# Reshaping a nanobody against a bacterial PDZ protein

The surface we are looking at today, the one covered by the binder, was largely helical, with strands and loops filling out a mixture of hydrophobic and charged side chains. It belonged to a PDZ domain-containing protein from Acidobacteriota, and the binder was a 115-residue nanobody. Every structure and binding effect here came from a computer model, with nothing measured.

The target sequence: MAPGTEVTLTILRDNREQKIKLSLGEFTAENTKTGEQSEAGPNAGGAGKLGVTVEPLTPEIASELNLRPGTQGVVIDSVDPAGPAAAAGIQRADVIQEVNRQPVRSSTDLRGAIDKSGNKPALLLINRRGETSFVTVRPQQ

The starting nanobody: QVQLVESGGGLVQAGGSLRLSCAASGFSFRRAIIAWYRQAPGKEREWVAAIDLAGGSTKYADSVKGRFTISRDNAKNTVYLQMNSLKPEDTAVYYCYVRSYLDYWGQGTQVTVSA

Folding the sequences together gives this model.
């Protein structure tokens, strides 16, 4: 993002959505200055093919997201807006609990499950702030 | 649950100093972005300063550069805004904002700078 770029966030306050201008463009741009990265690094292959990055779901993160104690999975840290997860409505803070009905607890588990799907749609069990649903995502390349 | 508690506001004469605190809990403190915003009466809320807790990087609005310093104490899960050389135009309600996996706002603390 260019320096000084404002972004609008939708927040919930007093049971209403509010839009707040957030002037973090210089800050955010320095942290992501190459734009969309290739699939290299710890999320290559698996999460990268879905257009997301993930982290392990720790008890601290689960508490923030109001998940049941003992919930297992990987939490989505970022979503490529041009990627297949975004197209399927997946958002930051969603938790992937299963892929093709197999539990995932790490980026390695996710990679293995996505590799088995190949070019076919993957069935994800998504937990969004305590509510689960199935979402189909076709991995890219 | 996430909780944010601001403190340190008050009345101060121009040229004086105040230190605001934002005590935060219920989220992963190490990865959040914490920011201060302010809102003067009749005006829109504006960004003041931010700290990215992952790396400790800080940024400031031009209007406060050189006068305000944002800092953190990870042991206390607290972020501070040191405000020096205060001007009447700095009068506003100051809000702590946290961007973790979700976004959170504090209730605000009033800062009043008299001429």
């Amino acid at each position: 993002m260019a320096p000084g770029t404002e972004v609008t966030l939708t927040i919930l306050r007093d049971n209403r959505e509010q839009k707040i201008k957030l002037s973090l463009g210089e800050f955010t741009a320095e942290n992501t200055k190459t734009g969309e990265q290739s699939e290299a690094g710890p999320n290559a292959g698996g999460a990268g093919k879905l257009g997301v990055t993930v982290e392990p779901l720790t008890p601290e993160i689960a508490s923030e997201l109001n998940l049941r104690p003992g919930t297992q999975g990987v939490v989505i840290d970022s979503v490529d807006p041009a990627g297949p997860a975004a197209a399927a409505g997946i958002q930051r803070a969603d938790v992937i609990q299963e892929v093709n009905r197999q539990p995932v607890r790490s980026s390695t588990d996710l990679r293995g499950a996505i590799d088995k799907s190949g070019n076919k749609p993957a069935l994800l069990l998504i937990n969004r702030r305590g509510e689960t649903s199935f979402v189909t995502v076709r991995p890219q390349q | 649950q996430v909780q944010l508690v601001e403190s340190g506001g008050g009345l101060v004469q121009a040229g004086g100093s105040l230190r605001l605190s934002c005590a935060a809990s219920g989220f992963s403190f190490r990865r959040a972005i914490i920011a201060w915003y302010r809102q003067a009466p009749g005006k829109e809320r504006e960004w003041v300063a931010a700290i990215d807790l992952a790396g400790g990087s800080t940024k400031y609005a031009d209007s406060v550069k050189g006068r305000f310093t944002i800092s953190r104490d990870n042991a206390k899960n607290t972020v501070y805004l040191q405000m020096n050389s205060l001007k009447p135009e700095d009068t506003a309600v100051y809000y702590c904002y946290v961007r973790s996996y979700l976004d959170y706002w504090g209730q605000g603390t009033q800062v009043t700078v008299s001429a």

Residues were numbered sequentially along each chain, without an antibody numbering scheme. Each design was built on the current lead, initially the starting nanobody, and compared with it.

## 1. R31S and I34M

We began in the binder's CDR1, where Arg31 formed a salt bridge with target Asp77 and Ile34 had no consistent contact. Versus the current lead, this variant was predicted to be the weaker binder. It had no reliable pose to inspect. Serine cannot form a salt bridge, which may have mattered, but the methionine could also have contributed.

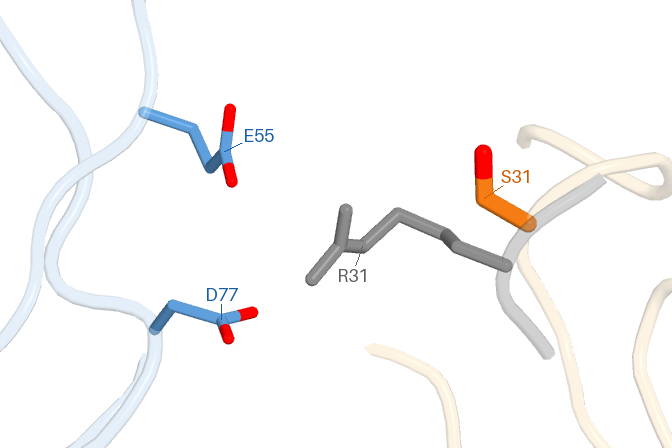
R31S, laid onto the earlier pose near target Glu55 and Asp77, with the old side chain gray, the new one orange and target residues blue. The close-ups each come from a single predicted structure, whose polar contacts are dashed; the text counts only contacts that most of the models share.

## 2. S57Y and Y101T

Binder Ser57, in CDR2, rested on target Phe27. Tyr101, in CDR3, lay against target Ile61, Val75, Asp77, Arg92 and Ala93, hydrogen bonding to Asp77 and, through backbone, to Glu64. With both replaced, predicted affinity held about steady, so the current lead stayed.

In a shifted pose, Tyr57 met target Leu24, while Thr101 touched Leu65 and Ala93 and hydrogen bonded to Glu64 and Arg92. Binder Asp103 also paired with target Arg92. These polar contacts may have offset the lost ring.

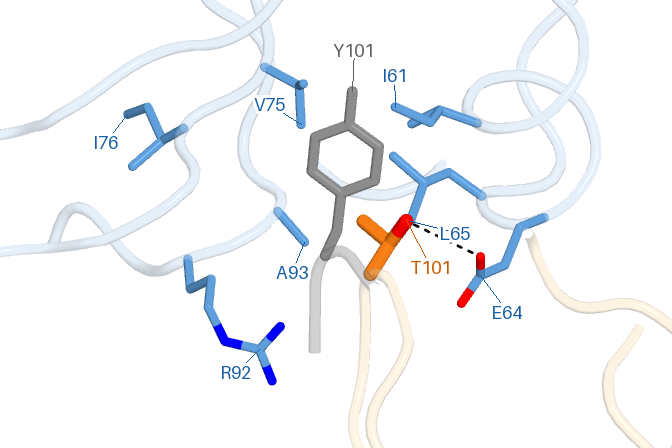
Y101T among target Ile61, Glu64, Leu65, Val75, Arg92 and Ala93.

## 3. S100Q and Y101V

Here Tyr101 changed along with its CDR3 neighbor Ser100, which hydrogen bonded to target Glu64 and made a backbone bond with Arg92. Modelled against the target, the pair brought a loss in affinity. The pose was uncertain. Valine resembles threonine without the hydroxyl, so it may have lacked a compensating bond, or the longer glutamine may have fitted poorly.

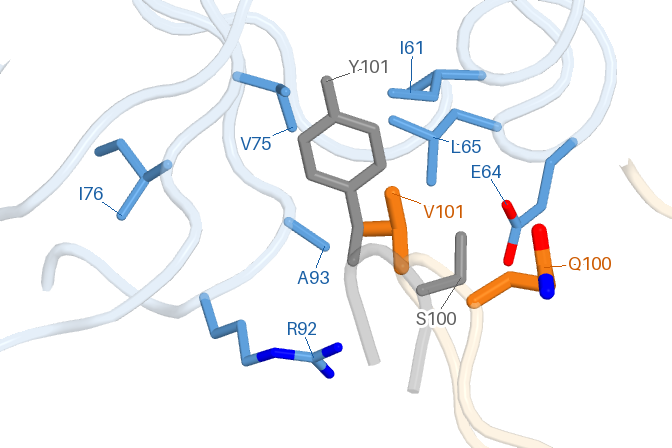
Y101V and S100Q near target Ile61, Glu64, Leu65, Val75 and Arg92.

## 4. Y97M and Y101E

Tyr101 was next replaced together with binder Tyr97, which leaned from CDR3 onto target Leu9 and Leu22. This variant probably bound more weakly than the current lead, by the model's prediction. No dependable pose emerged. A glutamate near target Glu64 and Asp77 could be repelled, though losing the Tyr97 ring was another candidate.

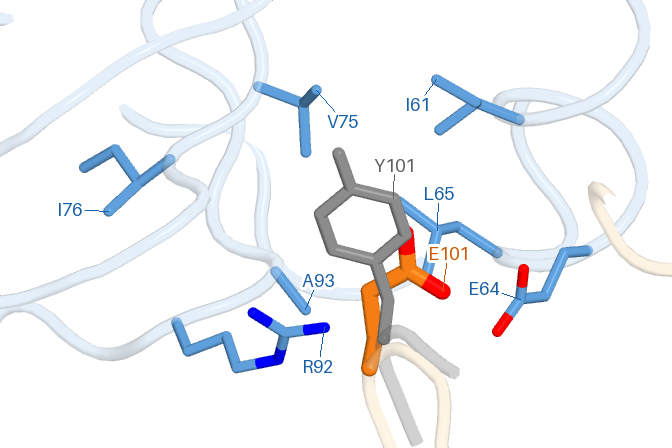
Y101E laid onto the earlier pose, near target Ile61, Glu64, Val75 and Arg92.

## 5. S28P and Y101N

Binder Ser28, in CDR1, only grazed target Glu60 and Glu64, while Tyr101 occupied its broad patch. Should the binder carry both substitutions, the model said, its affinity would fall sharply. The model could not place it convincingly. Proline may have constrained CDR1, and asparagine offers little hydrophobic surface, but their effects were inseparable.

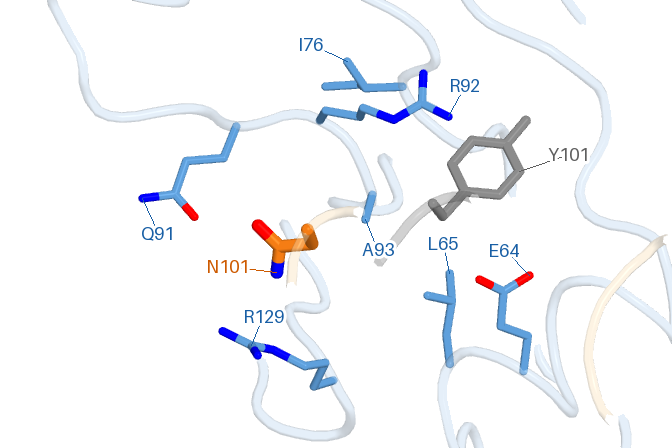
Y101N laid onto the earlier pose, near target Glu64, Leu65, Arg92 and Ala93.

## 6. I51G and Y101F

This design removed the Tyr101 hydroxyl, its likely link to target Asp77, and the side chain of Ile51, a CDR2 residue without a regular target contact. The computed result was essentially no change in affinity, and neither substitution was kept.

The pose moved, but Phe101 covered much the same patch, with backbone bonds to target Glu64 and Arg92. Gly51 remained out of contact. I would infer that the hydroxyl was dispensable here.

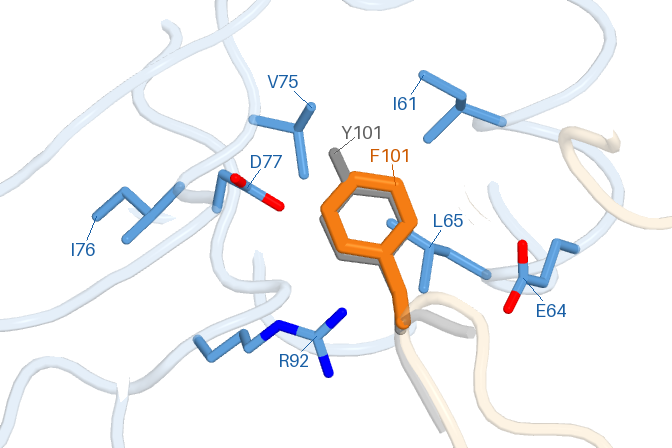
Y101F near target Ile61, Glu64, Val75, Asp77 and Arg92, with the old binder laid onto the new pose.

## 7. I51N and R99Y

Neither binder Ile51 nor Arg99, in CDR3, touched the target consistently. Against the current lead, the variant was predicted to bind less well. Its pose was unresolved, and the contacts offered no explanation.

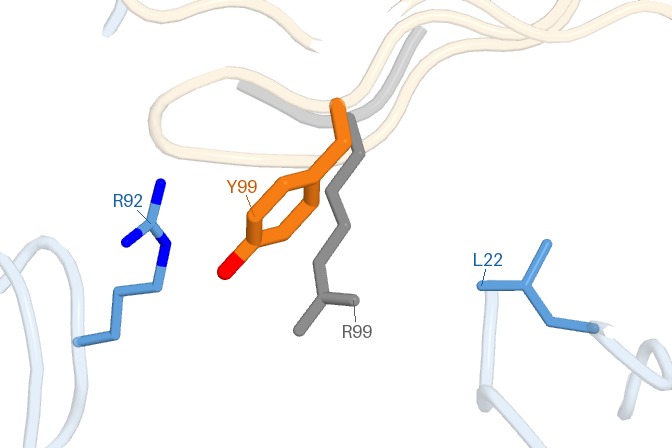
R99Y laid onto the earlier pose, near target Leu22 and Arg92.

## 8. R31K and L102I

We returned to binder Arg31, the partner of target Asp77, and added Leu102, which sat in CDR3 against target Leu65 and Arg129 and made a backbone bond with Glu64. With these substitutions, affinity was expected to stay about level, leaving the current lead in place.

The binder shifted, Lys31 paired with target Glu55, and Ile102 merely brushed Glu64 and Arg129. One salt bridge may have stood in for another.

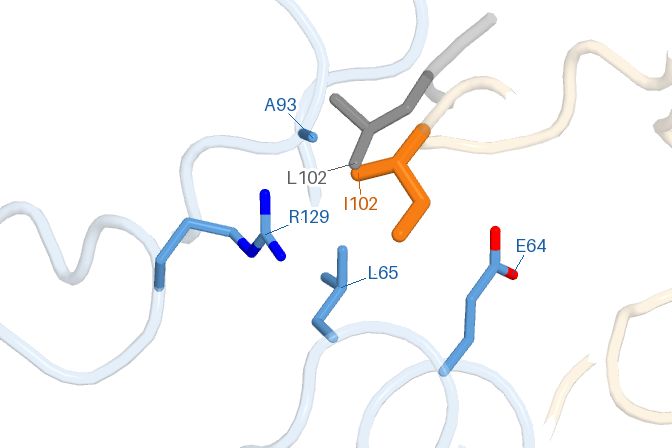
L102I beside target Glu64, Leu65, Ala93 and Arg129.

## 9. L102F and Y104V

Now Leu102 changed with binder Tyr104, another CDR3 residue, which lay against target Glu64 and hydrogen bonded to it. For this variant, the calculation gave a loss in affinity, without a trustworthy pose. Valine could not supply the tyrosine's hydrogen bond, and phenylalanine might have crowded the site. Either could account for the result.

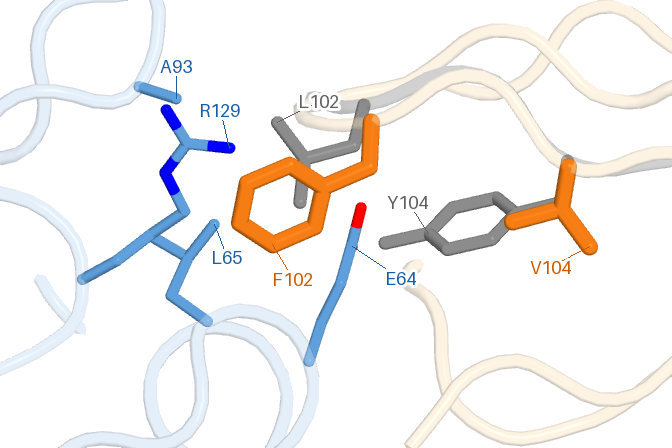
L102F and Y104V laid onto the earlier pose, near target Glu64, Leu65 and Arg129.

## 10. D52S and L102R

Binder Asp52, in CDR2, touched target Phe27, and Leu102 touched Leu65 and Arg129. The variant was predicted to be about as good a binder as the current lead, and was not adopted. Ser52 still met Phe27, while Arg102 retained only the backbone bond with Glu64. Leucine's packing therefore seemed to contribute little.

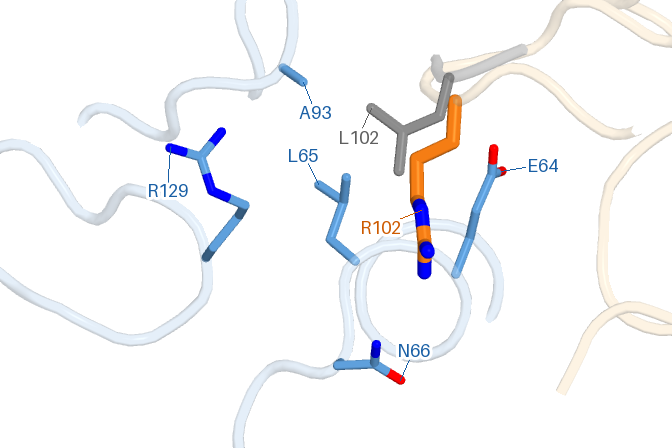
L102R near target Glu64, Leu65, Asn66 and Arg129.

## 11. A50F and T58Y

Both positions were in the binder's CDR2, where Ala50 made no lasting contact and Thr58 skimmed target Phe27. With aromatics at both, modelled affinity held roughly steady, and the current lead remained. In the altered pose, Phe50 just reached target Leu22 and Tyr58 found no stable partner. The extra bulk apparently buried little.

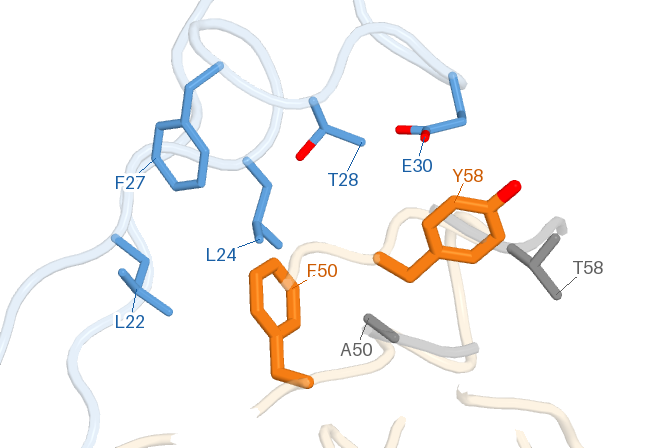
A50F and T58Y near target Leu22, Leu24, Phe27 and Glu30.

## 12. F29Y and I33F

Back in CDR1, binder Phe29 had no persistent contact, and Ile33 rested on target Phe27. This variant showed a large gain in predicted affinity and became the current lead.

Tyr29 now lay against target Asp77, and Phe33 against Leu24, a helical residue whose hydrophobic side chain suits a ring. Binder Phe27 lost its packing on target Glu64, but Ser28 settled onto Ile61 and hydrogen bonded to Glu64 through both side chain and backbone. CDR1 as a whole seemed better seated, though neither substitution could be credited alone.

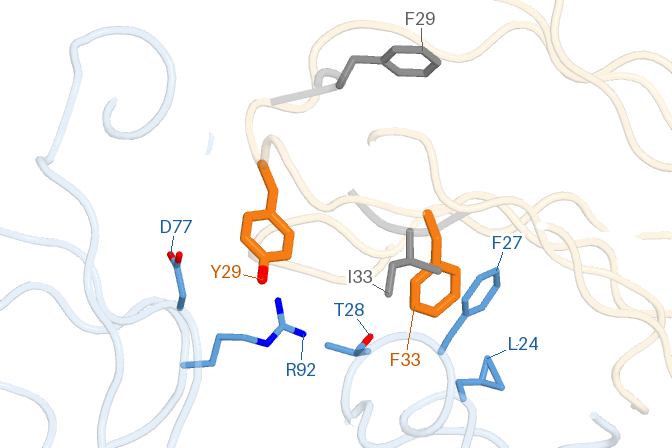
I33F and F29Y near target Leu24, Phe27, Asp77 and Arg92.

## 13. D52N and D103E

In the new lead, binder Asp52 touched target Phe27, and Asp103, in CDR3, formed a salt bridge with target Arg92. Versus that lead, the variant was predicted to be the weaker binder.

Asn52 gained hydrogen bonds to target Asn31 and the Phe27 backbone. However, the pose shifted, Glu103 had no steady partner, and binder Ser28 lost its packing and a hydrogen bond to target Glu64. Those losses plausibly outweighed the new bonds.

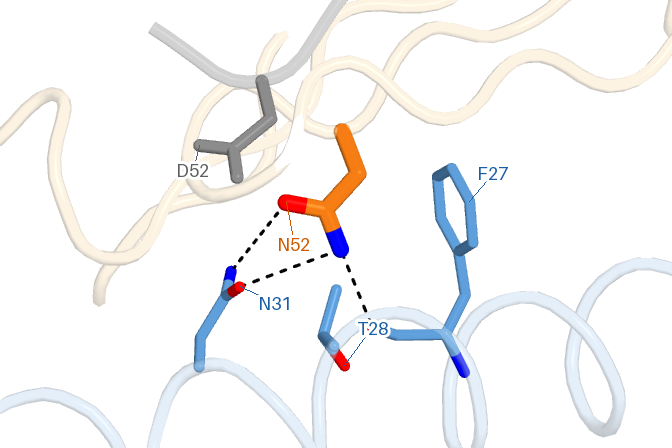
D52N beside target Phe27, Thr28 and Asn31.

## 14. S28D and R30K

Binder Ser28 lay on target Glu60 and Ile61 and bonded to Glu64, while its CDR1 neighbor Arg30 formed a salt bridge with Glu55. With both substituted, affinity was expected to fall steeply.

The binder moved, Asp28 kept only Ile61, Lys30 made no reliable contact, and Tyr29 left target Asp77. Placing a carboxylate beside the glutamates was probably unfavorable, although the lost salt bridge may have shared the blame.

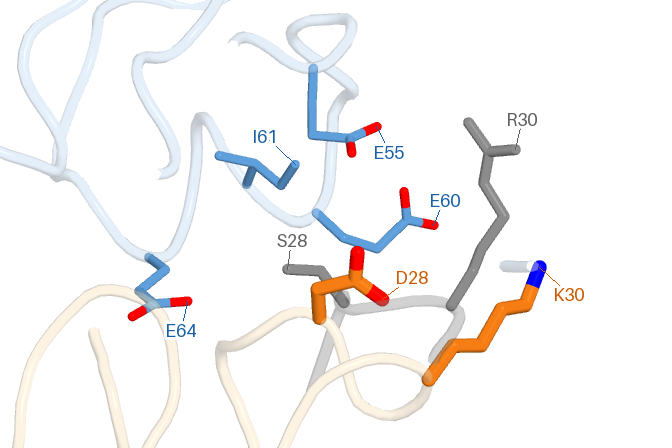
S28D and R30K near target Glu55, Glu60, Ile61 and Glu64.

## 15. F27Y and S57R

The binder's own Phe27, in CDR1, lightly touched target Glu64, while Ser57 rested on the target's Phe27. The computed verdict was a gain in affinity, making this the current lead. The pose shifted, yet Tyr27 only brushed target Glu64, Arg57 only brushed target Phe27, and binder Trp105 lost target Ile11. The contacts did not explain the gain.

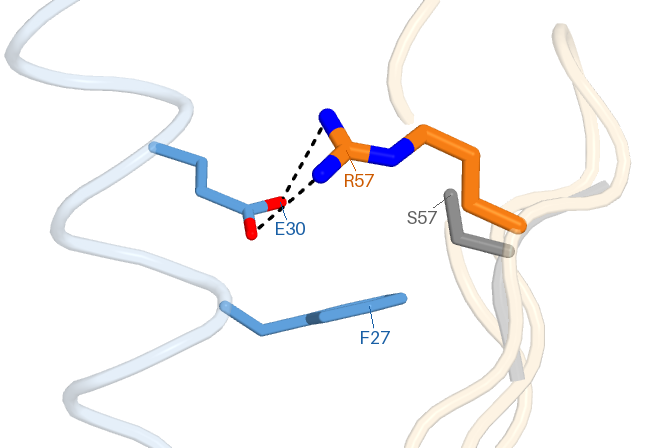
S57R near target Phe27 and Glu30.

## What the target appeared to want

The best design carried F29Y, I33F, F27Y and S57R. It was predicted to bind far better than the start, with moderate confidence in its interface.

The final nanobody: QVQLVESGGGLVQAGGSLRLSCAASGYSYRRAFIAWYRQAPGKEREWVAAIDLAGGRTKYADSVKGRFTISRDNAKNTVYLQMNSLKPEDTAVYYCYVRSYLDYWGQGTQVTVSA

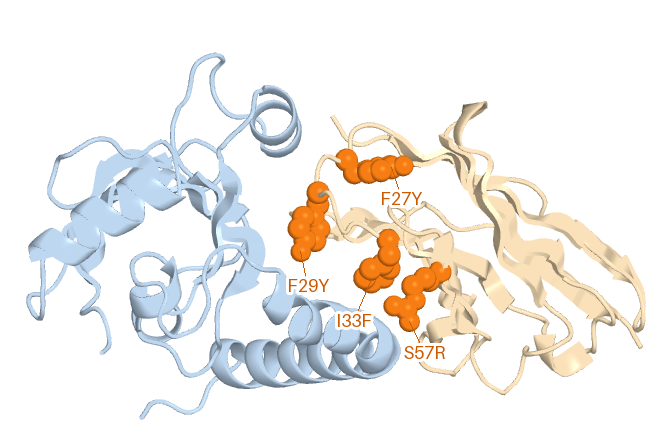
The final complex, with the target pale blue, the binder pale orange and side chains that differ from the start as orange spheres.

So what did the predictions favor? Around target Glu64, they favored hydroxyl-bearing side chains, supplied by binder Ser28, Ser100 and Tyr104. Binder position 101 suited an aromatic ring over target Ile61, Val75 and Ala93, although threonine was tolerated alongside S57Y. The largest advance paired Tyr29, near target Asp77, with Phe33, which ended up against target Leu24 and Phe27.

Binder Tyr37, Tyr97 and Trp105 covered hydrophobic surface at target Ile20 and Leu24. Complementary charges completed the interface, with binder Arg30, Lys59 and Glu44 meeting target Glu55, Glu30 and Lys19, respectively.

The cautions all came from paired substitutions, so they remained tentative. The predictions argued against acidic residues at binder positions 28 and 101, proline at 28, valine or asparagine at 101, and changes that cost hydrogen bonds to target Glu64.